A binder for this site on a clostridial mRNA interferase has a mixed surface to satisfy. Tyrosine rings and aliphatic side chains lie among charged residues and loops with exposed backbone, so burying the greasy parts risks leaving polar groups without partners. The starting design is a 92-residue minibinder that meets the site with its third and fourth helices. All structures and outcomes here are computed predictions, untested by experiment.

Target sequence: MIRLSRSKTVIKRGDLFSLRLGTGHEDGLDYYRPVLVIQNDIGNRYCNSVIVVPLSYKLRGKHLFFGVLINSTPETGLVQDAVALLSQIRTVEKSYFSNDNYIGKVDRPTMEKVDECLALSVGLSTLQKLQNRNELYRESS

Starting binder: MPDFVRRILNAETAEEVRELMATFRRRAAAKDFRALREFGIAAAKRAKEIYNNPDEIPEGEEALDELEDAFHELEGAMVENKREIRAELDDD

Computed backbone of the complex, before any changes:
Amino acid sequence: MIRLSRSKTVIKRGDLFSLRLGTGHEDGLDYYRPVLVIQNDIGNRYCNSVIVVPLSYKLRGKHLFFGVLINSTPETGLVQDAVALLSQIRTVEKSYFSNDNYIGKVDRPTMEKVDECLALSVGLSTLQKLQNRNELYRESS
Amino acid sequence: MPDFVRRILNAETAEEVRELMATFRRRAAAKDFRALREFGIAAAKRAKEIYNNPDEIPEGEEALDELEDAFHELEGAMVENKREIRAELDDD
Repeated sequence: MIRLSRSKTVIKRGDLFSLRLGTGHEDGLDYYRPVLVIQNDIGNRYCNSVIVVPLSYKLRGKHLFFGVLINSTPETGLVQDAVALLSQIRTVEKSYFSNDNYIGKVDRPTMEKVDECLALSVGLSTLQKLQNRNELYRESS
Repeated sequence: MPDFVRRILNAETAEEVRELMATFRRRAAAKDFRALREFGIAAAKRAKEIYNNPDEIPEGEEALDELEDAFHELEGAMVENKREIRAELDDD
């Protein structure tokens, strides 16, 4: 009855995993894409699915409006700087997560920016905060 | 430093990046994890150089786009060989 447990994958808010989420080219290769866990840790422990946002290695373009920069550091494990896309919220089955596709974690200051941007993208922010962010993007363009 | 690592540090075109990714794939098949790690670091460094200096390389935008696409393969190789890559890093 005892077993040498293969411990379940531990999934925490702020973790980065590299998930194979789609088909790649016609040669049958899928590609990996980093995702950031935004689900709370009660959900991460007890639910069968995990709420995530994808990251993009493309650091230019209109997708940046609800984007948060995540730097490539030893702690994040990213190959290169990437942008978390807080308007592209997805639910992924827990079976996609394993210790082998864990790549790192995002630090608290950056997660605070993620929290603010997430609130904006899902309509939990005041109208003034949304207007202020829109003005920042217009001025920087 | 392996030649393909030196070459990615100086890549200026999408074609050069694609050629070097073919070498990367052969090294991944041979489980040459030290060379793969060095290549990933070099590719990331080159992408930052091109991104931060957009006018210095005539075909730099295309090279950068190819590097950005290649990062998925670089990441995947590390994920799929994580146990062995971890063992190499733990010896450091």

Each design is compared with the baseline, the best binder up to that point.

## Design 1: positions 75 and 82

The binder takes isoleucine in place of Glu75 and valine in place of Lys82. Glu75 hydrogen-bonds to the target's Ser18 and Tyr57, and Lys82 to the backbone of its Tyr102. Judged against the baseline, the pair confers greatly diminished predicted binding. No reliable pose emerges. Neither new side chain can hydrogen-bond, a plausible cause, though their effects cannot be separated.

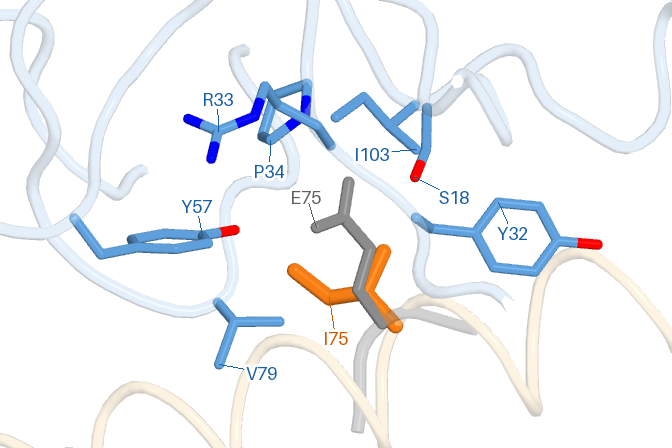
Isoleucine in place of Glu75, laid onto the earlier pose near the target's Ser18 and Tyr57, with the old side chain gray, the new one orange and target residues blue. Throughout, dashed lines are the polar contacts of just the one model drawn; only those that persist from model to model count as bonds in the text.

## Design 2: position 75

Next comes glutamine in place of the binder's Glu75, which also rests against the target's Pro34. The predicted verdict is an improved binder, and this becomes the baseline. Gln75 keeps the bond to target Tyr57, adds hydrogen bonds to the backbone of Gly77 and Val79, and lies against Val79 and Ile103. An amide can donate hydrogen bonds and is easier to bury than a carboxylate, which probably explains the gain.

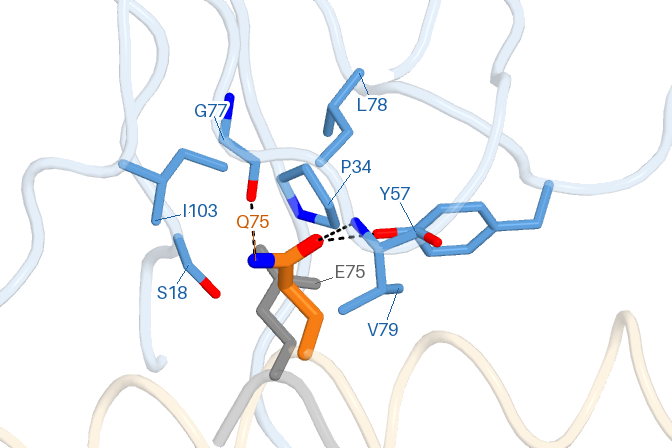
Glutamine in place of Glu75, with the target's Tyr57, Gly77, Val79 and Ile103.

## Design 3: positions 64 and 71

This design has alanine in place of Leu64 and isoleucine in place of Phe71. Leu64 touches the target's Arg60, while Phe71 nestles against its Tyr57, Val79 and Gln80. The predicted affinity trails the baseline's by a wide margin. The binder's placement becomes uncertain, perhaps because both substitutions remove hydrophobic surface.

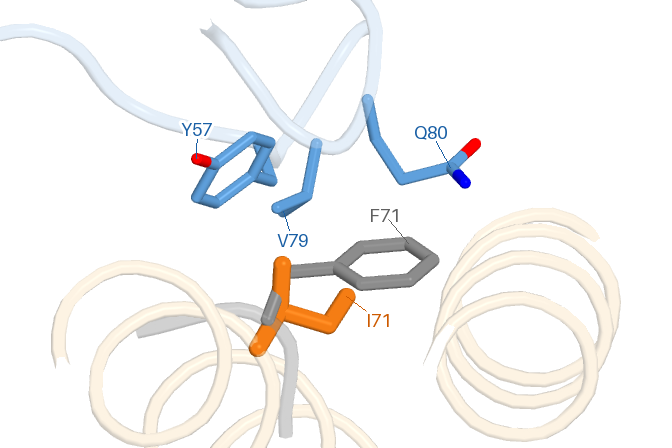
Isoleucine in place of Phe71, with the target's Tyr57, Val79 and Gln80.

## Design 4: positions 44 and 72

Here the binder has tryptophan in place of Ala44, whose backbone bonds to target Gln80, and isoleucine in place of His72, which lies against target Arg33 and Tyr57. For predicted binding, the combination is very harmful. Trp44 still bonds to Gln80, and Ile72 adds contact with the target's Tyr31 and Tyr32. However, binder Phe71 loses touch with target Val79, and salt bridges to the target's Arg60 and Asp100 disappear. The new shapes may disturb the wider fit.

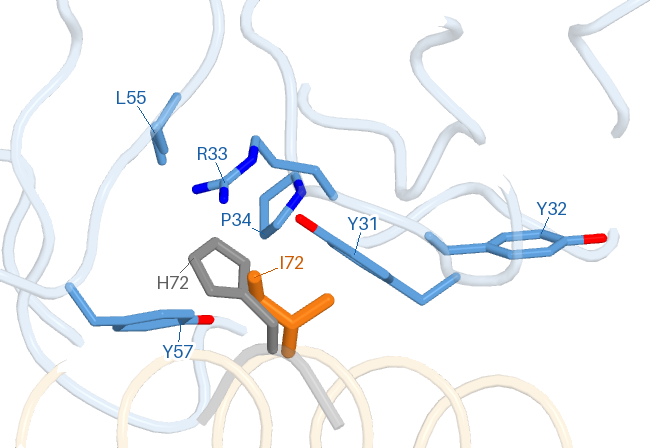
Isoleucine in place of His72, with the target's Tyr31, Tyr32, Arg33 and Tyr57.

## Design 5: position 71

Introduce valine in place of the binder's Phe71, the ring against target Tyr57, Val79 and Gln80, and you get a steep decline in predicted binding. The complex has no dependable arrangement. As with isoleucine, a smaller, branched side chain probably cannot fill the ring's space, and this time the substitution acts alone.

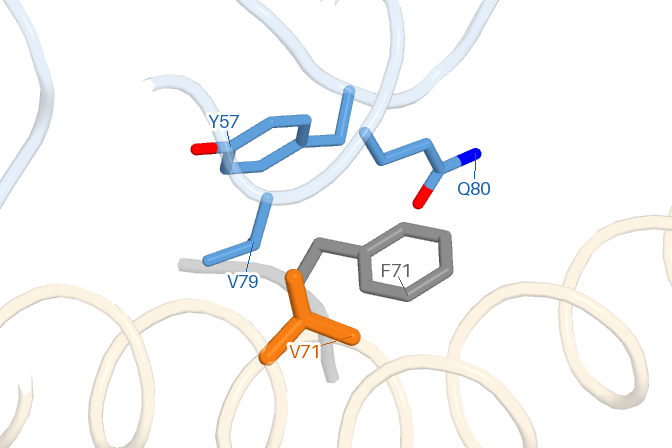
Valine in place of Phe71, with the target's Tyr57, Val79 and Gln80.

## Design 6: position 83

The binder receives glutamate in place of Arg83, which leans on target Asp100. Against the baseline, this confers essentially no change in predicted binding, and it is not kept. Glu83 makes no lasting contact, and the binder's Glu80 and Arg86 lose their bonds to target Tyr32 and Asp100, respectively. Binder Val79 gains contact with target Ser18. The lost interactions appear dispensable.

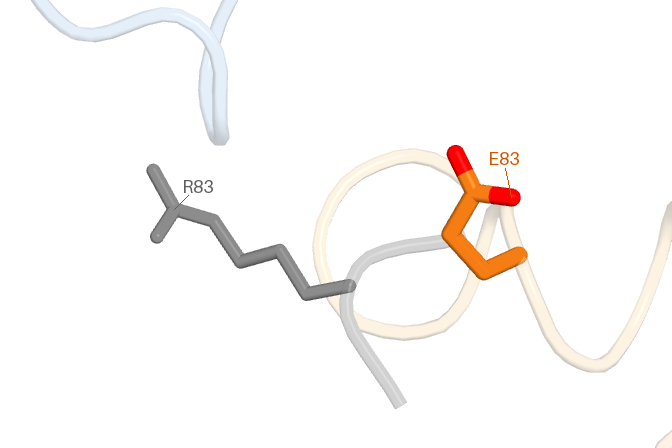
Glutamate in place of Arg83, with the old binder laid onto the new pose and no target residue close enough to draw.

## Design 7: positions 73 and 77

This entry has arginine in place of Glu73 and aspartate in place of Ala77, binder positions with no steady hold on the target. The computed verdict is an impaired binder. Arg73 only grazes target Gly28, and Asp77 finds no partner, so the contacts leave the decline unexplained.

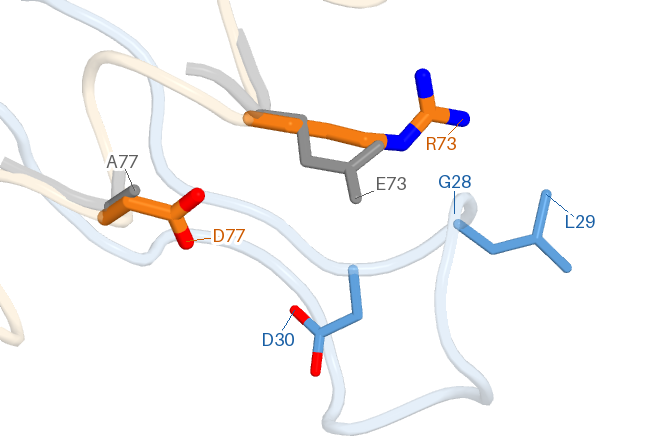
Arginine in place of Glu73 and aspartate in place of Ala77, with the target's Gly28, Leu29 and Asp30.

## Design 8: position 68

The substitution is asparagine in place of the binder's Glu68, which lies along target Tyr57 and Lys58 and forms a salt bridge with Arg60. The expected affinity falls far short of the baseline's. No trustworthy pose is found. Asparagine is both shorter and neutral, and losing the charge beside this basic patch is a likely cause.

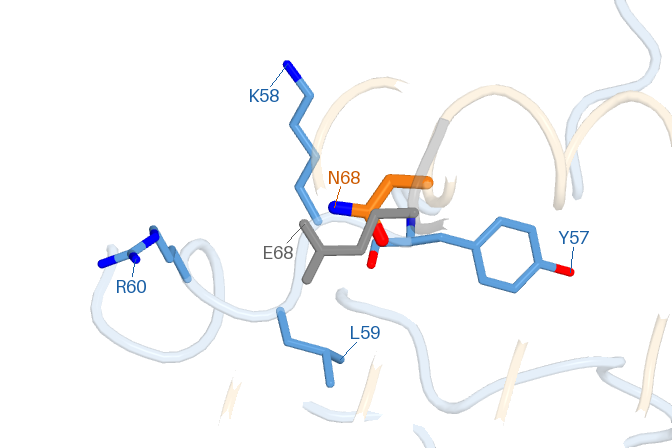
Asparagine in place of Glu68, with the target's Tyr57, Lys58 and Arg60.

## Design 9: position 48

Helix 3 takes proline in place of Lys48, which rests on target Gln80. For modelled binding, this is severely harmful. The docking becomes unreliable. Proline lacks the backbone NH that a helix needs, so it may distort the binder as well as remove a contact.

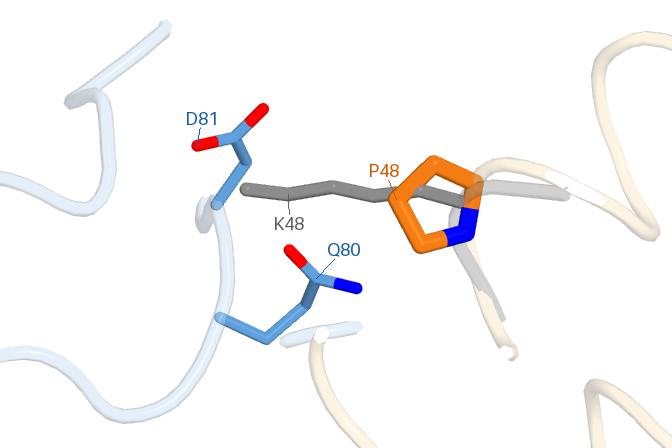
Proline in place of Lys48, laid onto the earlier pose near the target's Gln80 and Asp81.

## Design 10: position 44

Put phenylalanine in place of the binder's Ala44, whose backbone bonds to target Gln80, and predicted binding drops sharply. The binder has no convincing placement. Together with the tryptophan design, this suggests that a large ring is hard to accommodate so close to the target's loop.

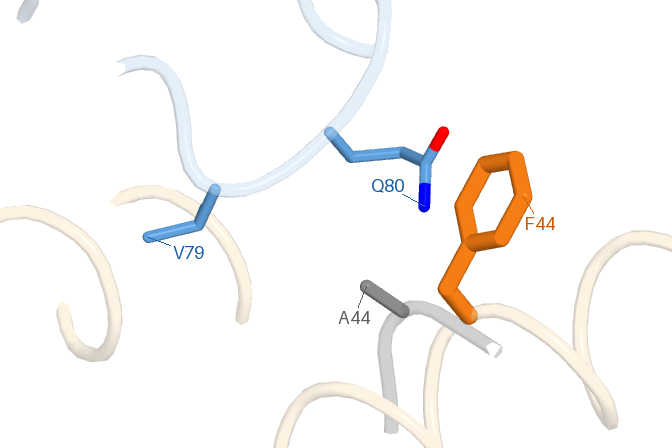
Phenylalanine in place of Ala44, with the target's Val79 and Gln80.

## Design 11: position 72

Helix 4 takes proline in place of His72, the neighbor of target Arg33 and Tyr57. Judged against the baseline, it confers much weaker predicted binding. The pose cannot be trusted. Proline removes a flat aromatic ring and probably kinks the main binding helix.

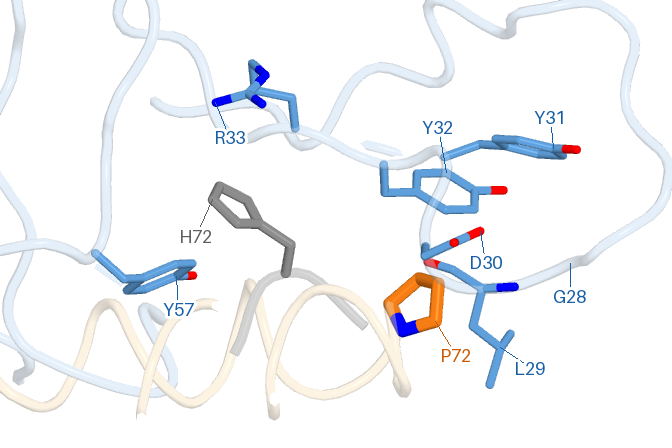
Proline in place of His72, laid onto the earlier pose near the target's Arg33 and Tyr57.

## Design 12: positions 75 and 79

The binder has glutamate in place of Gln75, which bonds to target Tyr57 and the nearby loop backbone, and tyrosine in place of its own Val79, which touches target Asn101. The predicted verdict is a badly impaired binder. No clear binding mode remains. Glutamate gives up the amide's donor, but the starting design tolerates it, so tyrosine's bulk may contribute too.

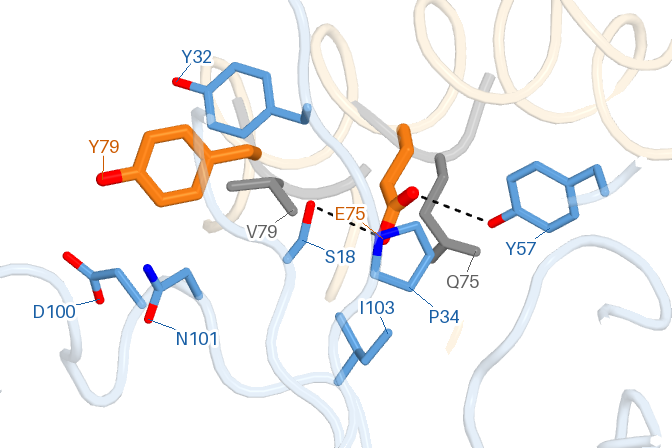
Glutamate in place of Gln75 and tyrosine in place of binder Val79, with the target's Tyr57, Asn101 and Ile103.

## Design 13: positions 68 and 72

This design has aspartate in place of Glu68, the partner of target Arg60, and tyrosine in place of His72, beside target Arg33 and Tyr57. Its predicted affinity far exceeds the baseline's, and both substitutions carry forward.

Asp68 preserves the salt bridge and packing, while Tyr72 extends its contacts to target Pro34. Binder Lys48 now pairs with target Asp81, and binder Tyr51 bonds to the backbone of target Leu59, although the bridge to target Asp100 goes. A larger ring and a shorter acid may seat the helices better, but neither can be credited alone. Aspartate is about as long as asparagine, which points to charge as the problem in design 8.

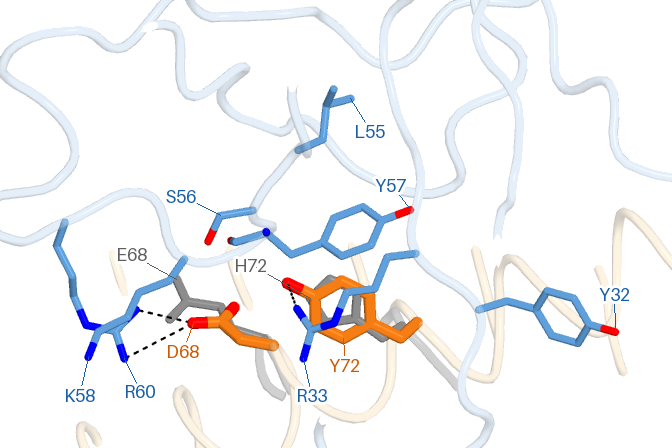
Tyrosine in place of His72 and aspartate in place of Glu68, with the target's Arg33, Tyr57, Lys58 and Arg60.

## Design 14: positions 44 and 77

The binder takes serine in place of Ala44, which sits against target Gln80, and valine in place of Ala77, which has no stable target contact. For predicted binding, the pair is beneficial, and it joins the baseline.

Ser44 keeps the backbone bond to Gln80 and adds one from its side chain, while Val77 stays clear of the target. Binder Tyr51 shifts to touch target Lys62 and bond to His63. Binder Asp68 trades its bridge to target Arg60 for a bond to the Leu59 backbone. A small hydroxyl plausibly fits where large rings do not, though valine may also contribute.

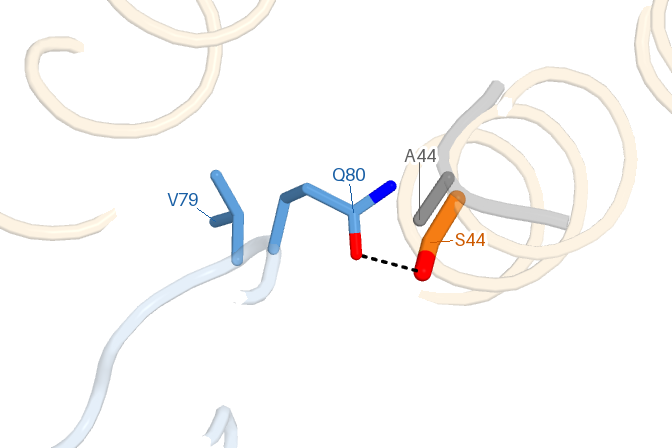
Serine in place of Ala44, with the target's Val79 and Gln80.

## Design 15: position 73

Introduce glutamine in place of the binder's Glu73, which just brushes target Tyr31, and predicted binding declines. Gln73 only skims target Leu29, and binder Glu61 gains a salt bridge to target Arg60, so the contacts offer no explanation. Both designs that alter position 73 remove its negative charge, which may matter at longer range.

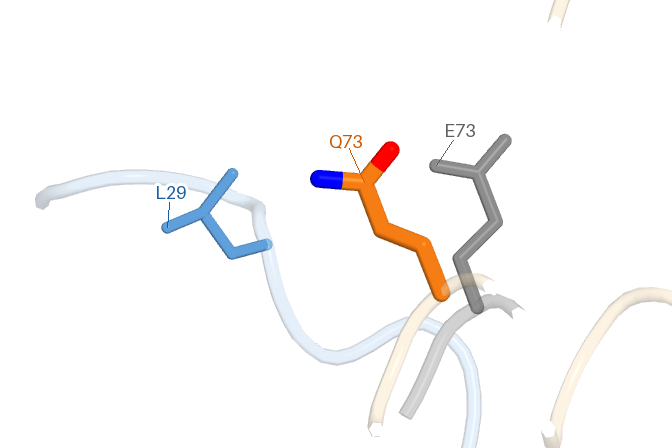
Glutamine in place of Glu73, with the target's Leu29.

## Design 16: positions 80 and 82

The binder has arginine in place of Glu80, which lightly touches target Tyr32, and glutamate in place of Lys82, which bonds to the backbone of target Asn99 and Tyr102. Relative to the baseline, these confer diminished predicted binding. Arg80 gains a salt bridge to target Asp30, but Glu82 loses contact, as does binder Tyr51 with target Lys62 and His63. Glutamate cannot donate to backbone carbonyls and may be repelled by target Asp100, though neither substitution is tested alone.

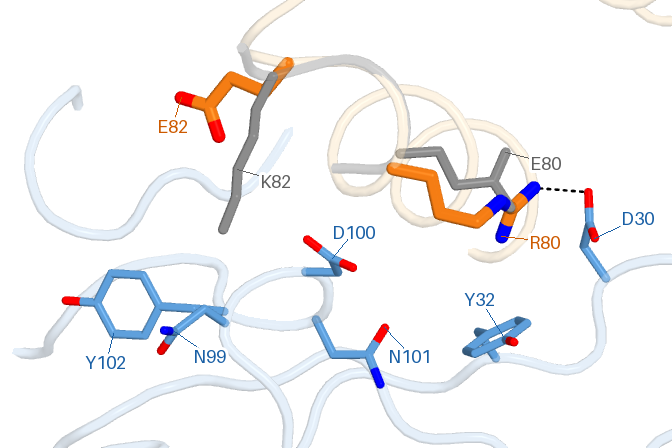
Arginine in place of Glu80 and glutamate in place of Lys82, with the target's Asp30, Asn99, Asp100 and Tyr102.

## What the target wants

Design 14 is the best overall, with a confidently modelled interface and far better predicted binding than the start. It carries Ser44, Asp68, Tyr72, Gln75 and Val77.

Final binder: MPDFVRRILNAETAEEVRELMATFRRRAAAKDFRALREFGIAASKRAKEIYNNPDEIPEGEEALDELDDAFYELQGVMVENKREIRAELDDD

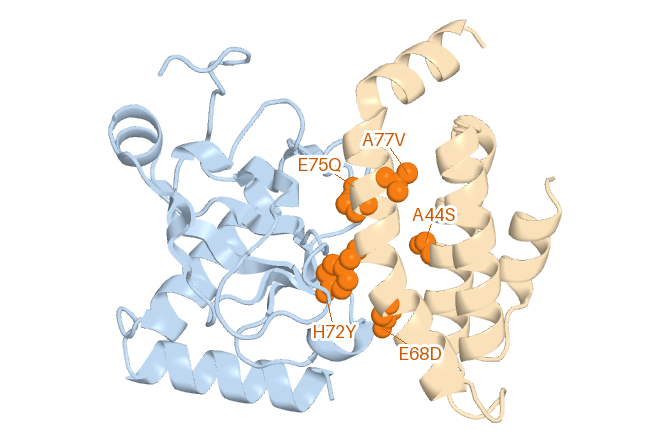
The final complex, with the target pale blue, the binder pale orange and the side chains that differ from the start as orange spheres.

The predictions favor aromatic rings at binder positions 71 and 72, both against target Tyr57, and a neutral amide at 75 to bond with that tyrosine and the adjacent loop backbone. They favor an acid at binder position 68, near the target's Lys58 and Arg60, and a small residue at 44, beside its Gln80. The binder's Lys48, Tyr51, Asp65 and Lys82 complete the polar contacts, and its Glu73 and Val79 are best left alone.

The modelled results argue against proline in either binding helix, large rings at binder position 44, smaller branched side chains at 71, and loss of the negative charge at 68 or 73. Replacing the binder's Lys82 also looks risky, although that evidence comes only from paired substitutions.